# Design review: a minibinder for a Cotesia replication factor-A domain

The target is a replication factor-A protein 1 N-terminal domain-containing protein from Cotesia. Every structure and effect described here is a computed prediction, and no binding has been measured.

Target sequence: MDPILSWRAMEQITEQGLKVEKPNLQFLGFKKVMCADKERYRVFLNDGITGNSFAMLAPELNHLITNNILTMYSIIQINRYGLSEAKKGDEIINVMVILDLKIQRPGREVPGEINFASE

Starting design: MLLSVEEIKKEINKLKEKYKDLNFSYEVTEKDGIREIIIYLGDDYVKIIYRAEDDYGKYFLEFLDAALKELAKDPNSIIEAQKILASVFDGENQ

Co-folded model of the target and the binder:
């Protein structure tokens, strides 16, 4: 049986911070970004209910993307993560940085790179 | 190297003097092993939240200094400062 996704985990993380432990999330793709001349991977995660959540891999996890280990629809458990929140006027931006994860069920063999040309 | 909350506050106070024109304020708290550091610019803020046991070593304060430098160039750049400060999670000590 496939692991059960942590229902509403991303909302709970916003409310409770790091007290939310080891959420199970589904990987729905990535986008390569350049941050301070370093390759980083923004990843999109589904908690089973609402809103794909924006997260970033710590650079030590980049190999999961570049070696095609973390693939589309993988179910992962987040073992360690950090958080950042910023407020600018009425806008609040939440960022989750994944420090350690376990792939509980591998996804498909299709890489998860998201192409912005079809925005 | 694990810095205590008191050591972090001491170093941030040095940064307050270095960037005194920003007139920023801050909070550093730790409860149940979870550390929060918040930098306020008026009603705006940038915050990081991490487990204290995830020791980020000597580079943590360098990322904070760099984020403050960005804010000193443009106080409206809180989101860019957020990106800089979140680089503490780059795993230099992992």

The 94-residue binder lays its third strand alongside a target strand, with Tyr45, Lys47 and Ile49 making backbone hydrogen bonds to target Lys87, Glu85 and Leu83. Its third helix lies against the target too: Ile78 and Ile79 meet target Lys88, and Phe89 rests on target Val97 and Leu99.

The starting design is the first lead. All substitutions are in the binder, and target residues are labelled as such.

## The paired strand and the helix beside it

The first design changes aspartate 43 to glutamate, tyrosine 45 to phenylalanine and phenylalanine 89 to methionine. Predicted recognition is poorer than in the current lead. Phe45 lacks the hydroxyl to hydrogen-bond with target Glu85, and Met89 leaves target Val97 and Leu99 for Val33. Either loss could matter.

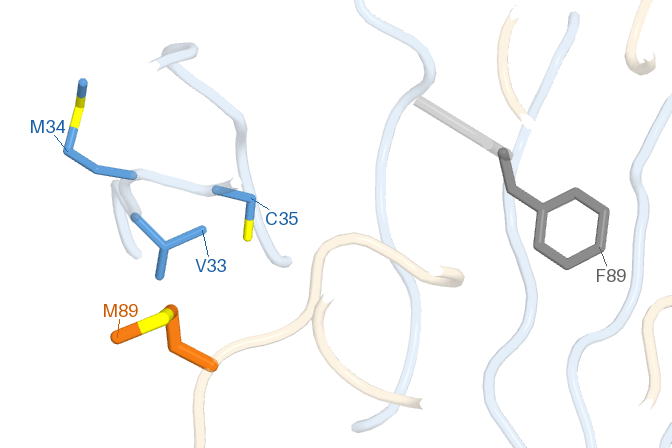
Phenylalanine 89 to methionine near target Val33, Met34 and Cys35, with the old side chain gray, the new one orange and target residues blue. Only one of the repeated predictions is pictured each time, with dashes for its possible hydrogen bonds; the text goes by what most predictions agree on, which may be fewer bonds.

With lysine 47 to phenylalanine, tyrosine 50 to phenylalanine and phenylalanine 89 to tyrosine, affinity in silico declines sharply. No reliable pose emerges. An aromatic ring cannot reproduce Lys47's salt bridge to target Glu85, which is one possible cause.

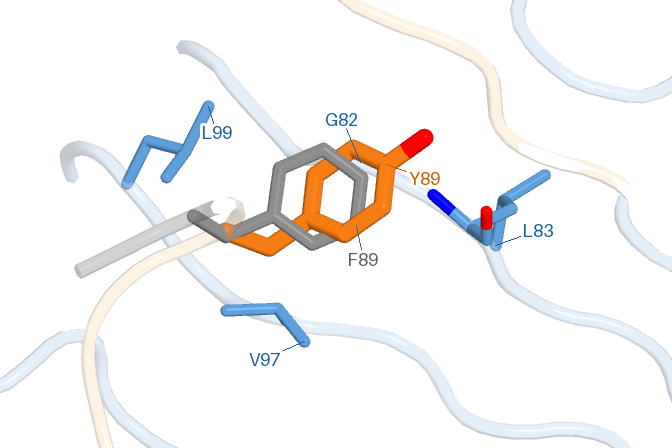
Phenylalanine 89 to tyrosine near target Leu83, Val97 and Leu99.

With isoleucine 78 to aspartate and phenylalanine 89 to methionine in place, the modelled target is engaged less well. Asp78 trades packing on target Lys88 for a salt bridge, while Met89 moves to target Cys35. The new charge pair apparently cannot make up for the lost hydrophobic contacts.

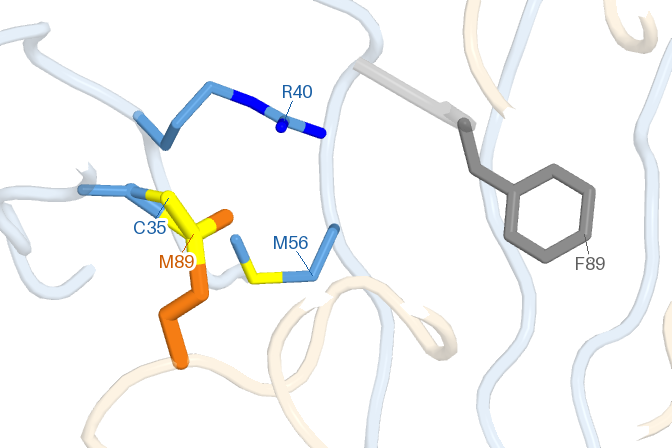
Phenylalanine 89 to methionine near target Cys35, Arg40 and Met56.

Carrying leucine 2 to lysine, aspartate 43 to glutamate and valine 46 to leucine, the binder is expected to attach about as firmly as the current lead, which stays. Position 2 has no stable target contact, position 46 only grazes the target, and Glu43 keeps the backbone hydrogen bond to target Lys87.

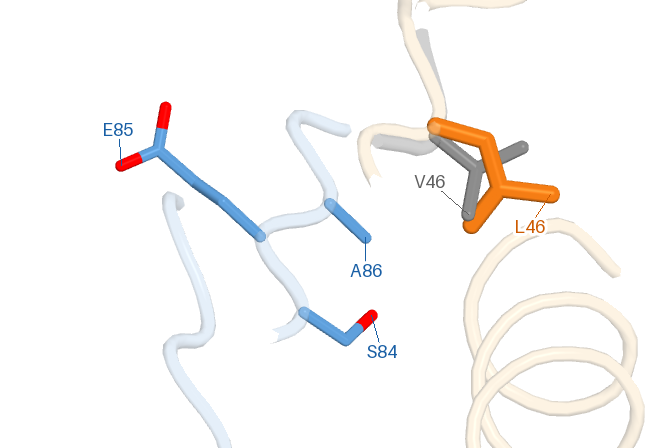
Valine 46 to leucine beside target Ser84, Glu85 and Ala86.

Consider isoleucine 49 to glutamate, isoleucine 78 to tryptophan and glutamine 82 to tyrosine. Together they greatly hurt predicted binding. The binder shifts, Glu49 loses the packing on target Leu18 and Leu83, and Tyr82 loses hydrogen bonds to target Ser84 and Ile93. A charge probably suits those leucines poorly.

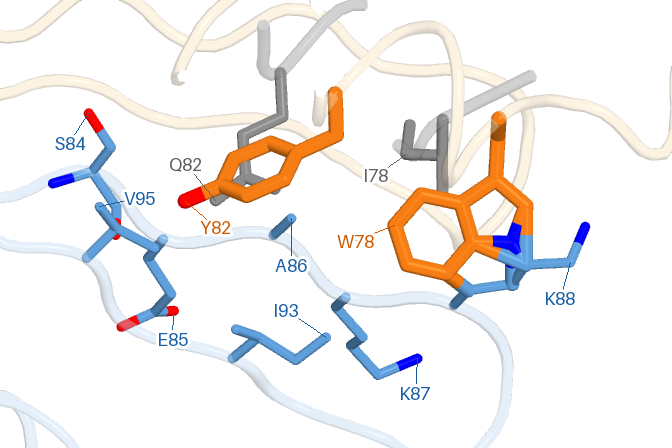
Glutamine 82 to tyrosine and isoleucine 78 to tryptophan along target Ser84 to Lys88.

In the design with aspartate 44 to glutamine and lysine 47 to arginine, computed recognition is poorer. Arg47 keeps the salt bridge to target Glu85 but drops a hydrogen bond to target Ser84. Gln44 loses packing on target Lys87 and the hydrogen bond to target Gly89's backbone, suggesting that this spot prefers a short acid.

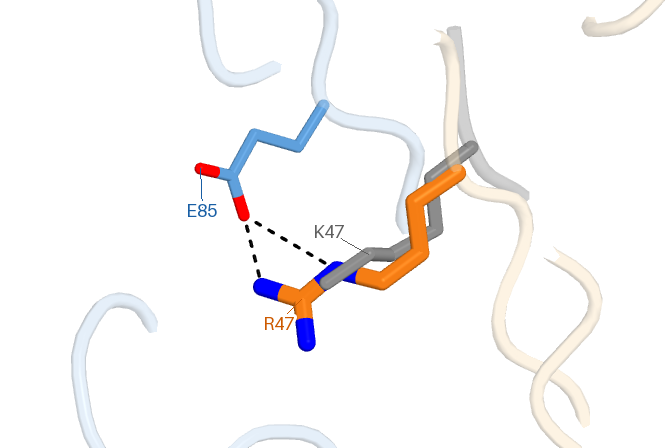
Lysine 47 to arginine opposite target Glu85.

## Around target Lys88 and the interface edges

With isoleucine 78 to glutamine and glutamine 94 to asparagine, predicted affinity falls steeply. Gln78 still lies against target Lys88, and position 94 has no lasting contact either way, so the contacts do not explain the drop.

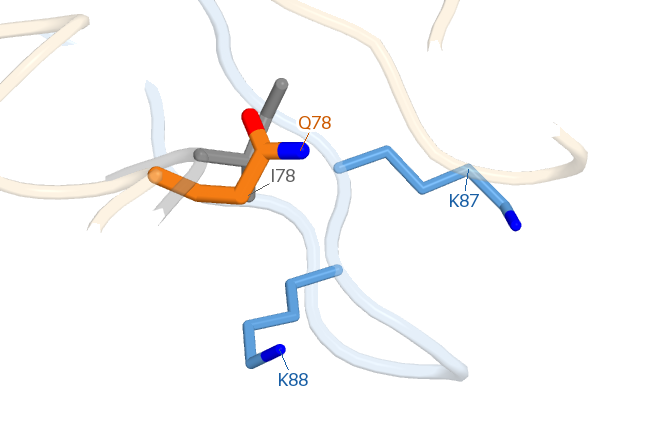
Isoleucine 78 to glutamine beside target Lys87 and Lys88.

With aspartate 44 to tryptophan and isoleucine 78 to tryptophan in place, modelled engagement is far worse. The complex has no dependable pose. Both original residues touch target Lys88, and two large rings may crowd it.

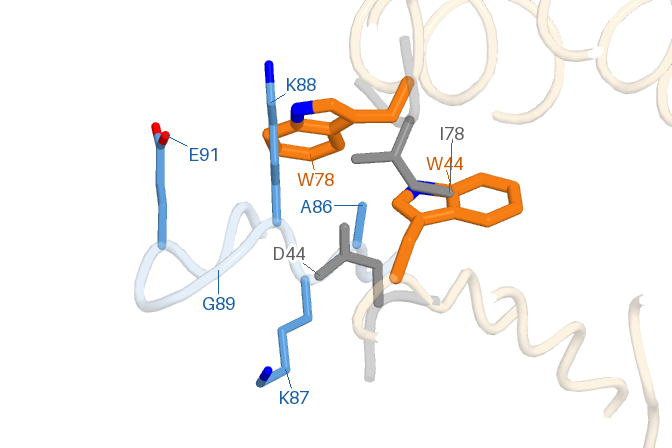
Aspartate 44 to tryptophan and isoleucine 78 to tryptophan around target Lys87, Lys88 and Gly89.

Carrying isoleucine 34 to leucine, aspartate 54 to glutamate and aspartate 90 to threonine, the binder is predicted to attach much less firmly. As it shifts, Leu34 loses target Leu18, Thr90 loses target Pro59, and Glu54 no longer forms the salt bridge to target Arg80. Shape and reach seem to matter even when charge is preserved.

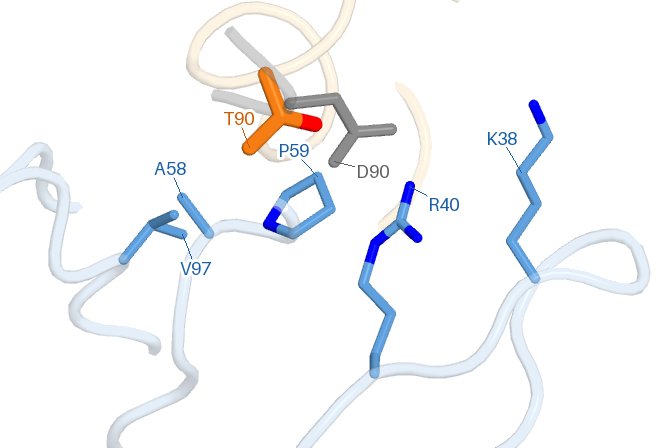
Aspartate 90 to threonine near target Lys38, Arg40 and Pro59.

Consider lysine 47 to tyrosine and isoleucine 78 to glutamate. The pair severely hurts computed binding. The pose is too uncertain to read, but the design gives up both the positive partner of target Glu85 and a hydrophobic neighbour of target Lys88.

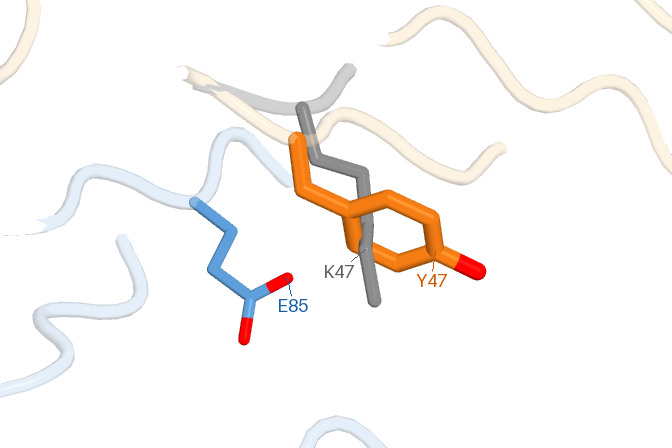
Lysine 47 to tyrosine opposite target Glu85.

In the design with aspartate 43 to threonine, lysine 47 to alanine and aspartate 90 to proline, predicted recognition is far poorer. The binder moves, and positions 43 and 47 lose their hold on the target strand. Proline may also distort the helix.

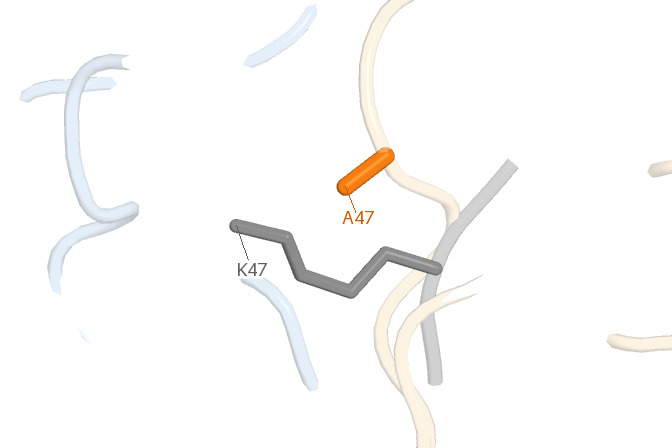
Lysine 47 to alanine, with no target residue near enough to draw.

With aspartate 54 to tyrosine and asparagine 76 to tyrosine, affinity in silico declines sharply. No trustworthy pose is found. Removing the acid that pairs with target Arg80 is a plausible cause, as is added bulk near target Lys88.

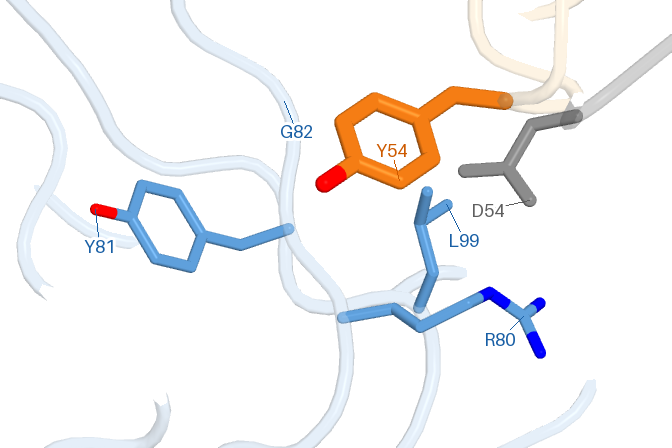
Aspartate 54 to tyrosine near target Arg80, Tyr81 and Leu99.

## The hydrophobic patches and the strand pairing

With isoleucine 49 to threonine, tyrosine 50 to phenylalanine and asparagine 76 to aspartate in place, the target is predicted to be engaged better. This design becomes the current lead. In an adjusted pose, Thr49 still packs on target Leu18 and keeps only its backbone pairing with target Leu83, while Phe50 just brushes target Leu18. Asp76 retains the backbone hydrogen bond to target Lys88, and its charge may suit that lysine, though no single substitution can be credited.

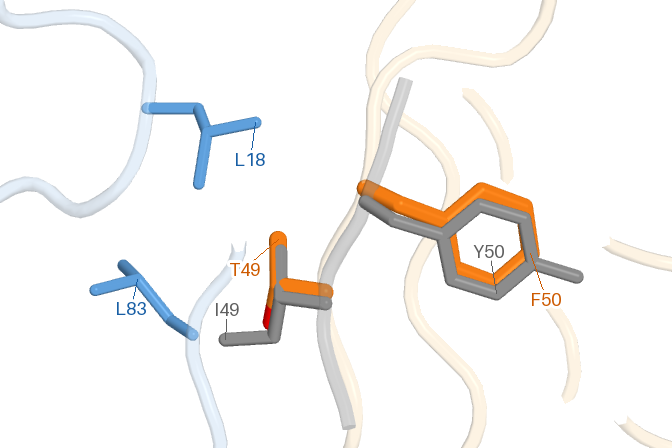
Isoleucine 49 to threonine and tyrosine 50 to phenylalanine beside target Leu18 and Leu83.

Carrying isoleucine 48 to leucine, tyrosine 56 to phenylalanine and phenylalanine 89 to tyrosine, the binder is expected to attach less firmly than the new lead. Leu48 stays on target Ser84, and Tyr89 adds a hydrogen bond to target Leu83's backbone. However, Phe56 loses most of Tyr56's packing on target Leu99, which may outweigh that gain.

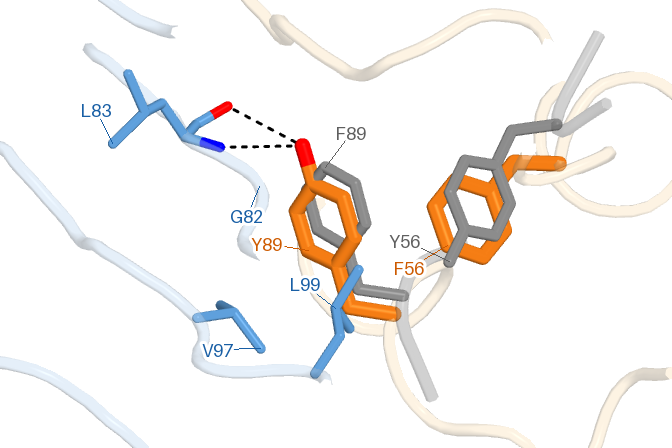
Phenylalanine 89 to tyrosine and tyrosine 56 to phenylalanine near target Leu83, Val97 and Leu99.

Consider tyrosine 45 to serine and glutamate 53 to methionine. They greatly hurt predicted binding, leaving no credible pose. Glu53 has no stable target contact in the lead, so the likelier cause is losing the ring that spans target Glu85 and Lys87.

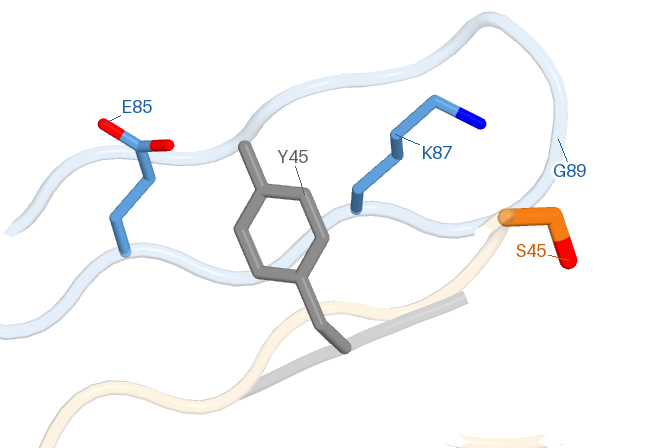
Tyrosine 45 to serine beside target Glu85, Lys87 and Gly89.

In the design with glutamine 82 to asparagine and alanine 86 to isoleucine, computed recognition improves, making it the current lead. Asn82 keeps the hydrogen bond to target Ser84 but gives up the one to target Ile93. Ile86 reaches target Val95, where alanine only skimmed target Ser84, and binder Ser87 gains a hydrogen bond to target Arg40. The larger hydrophobic side chain plausibly fills a gap, although its effect is not isolated.

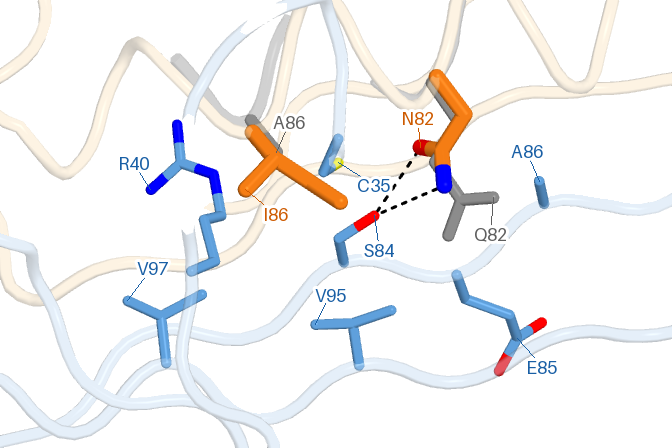
Glutamine 82 to asparagine and alanine 86 to isoleucine near target Ser84, Val95 and Val97.

With aspartate 44 to arginine and isoleucine 48 to glutamate, predicted affinity falls steeply. Glu48 gains a hydrogen bond to target Ser84, but Arg44 puts a positive charge beside target Lys88. Repulsion may explain why the binder shifts and Asp43 and Asp76 lose their backbone hydrogen bonds.

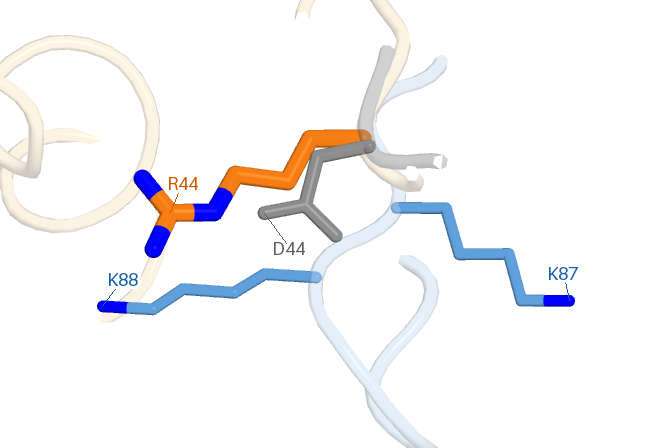
Aspartate 44 to arginine beside target Lys87 and Lys88.

With phenylalanine 50 to tyrosine, lysine 83 to isoleucine and isoleucine 86 to leucine in place, modelled engagement is far worse. Ile83 and Leu86 pack more widely, both reaching target Met56 and Val95. But the binder moves, pulling Ile34 off target Leu18 and Lys19, and Ile48 off target Ser84. The helix seems to gain at the strands' expense.

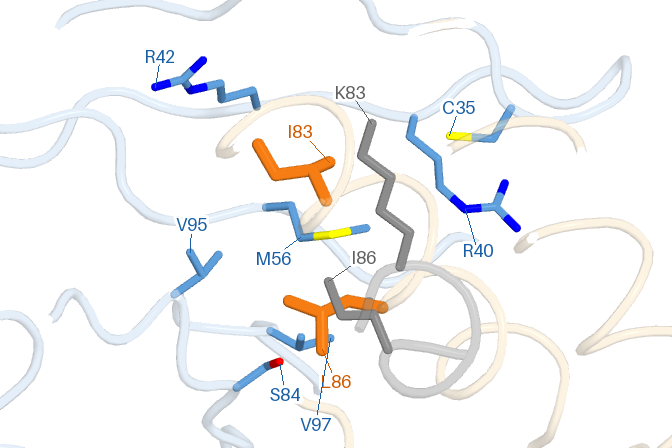
Isoleucine 86 to leucine and lysine 83 to isoleucine near target Arg42, Met56 and Val95.

## What the target wants

The best design carries isoleucine 49 to threonine, tyrosine 50 to phenylalanine, asparagine 76 to aspartate, glutamine 82 to asparagine and alanine 86 to isoleucine. It is predicted to bind far better than the start, with a confidently modelled interface.

Final sequence: MLLSVEEIKKEINKLKEKYKDLNFSYEVTEKDGIREIIIYLGDDYVKITFRAEDDYGKYFLEFLDAALKELAKDPDSIIEANKILISVFDGENQ

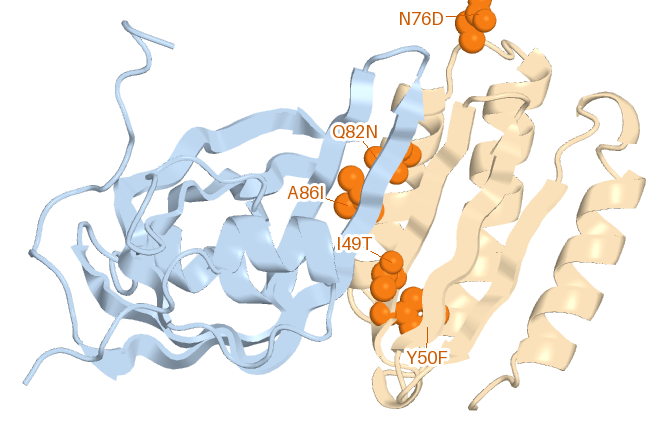
The final complex, with the target pale blue, the binder pale orange and substituted side chains as orange spheres.

The predictions favor a strand paired with target Leu83 to Lys87, presenting Tyr45 and Lys47 to target Glu85, and uncharged Ile34 and Thr49 to target Leu18. They favor short acids facing the target's basic residues: binder Asp44 and Asp76 near Lys88, Asp54 at Arg80, and Asp90 at Lys38 and Arg40.

Along the helix, they favor hydrophobic Ile78 on target Lys88, small polar Asn82 at target Ser84, Ile86 on target Val95, and Phe89 on target Val97 and Leu99, with Tyr56 alongside. Since substitutions come in groups, these preferences are inferences. The predictions argue against replacing Lys47 or Ile78, placing positive charge or large rings near target Lys88, and adding helix packing that displaces the strands.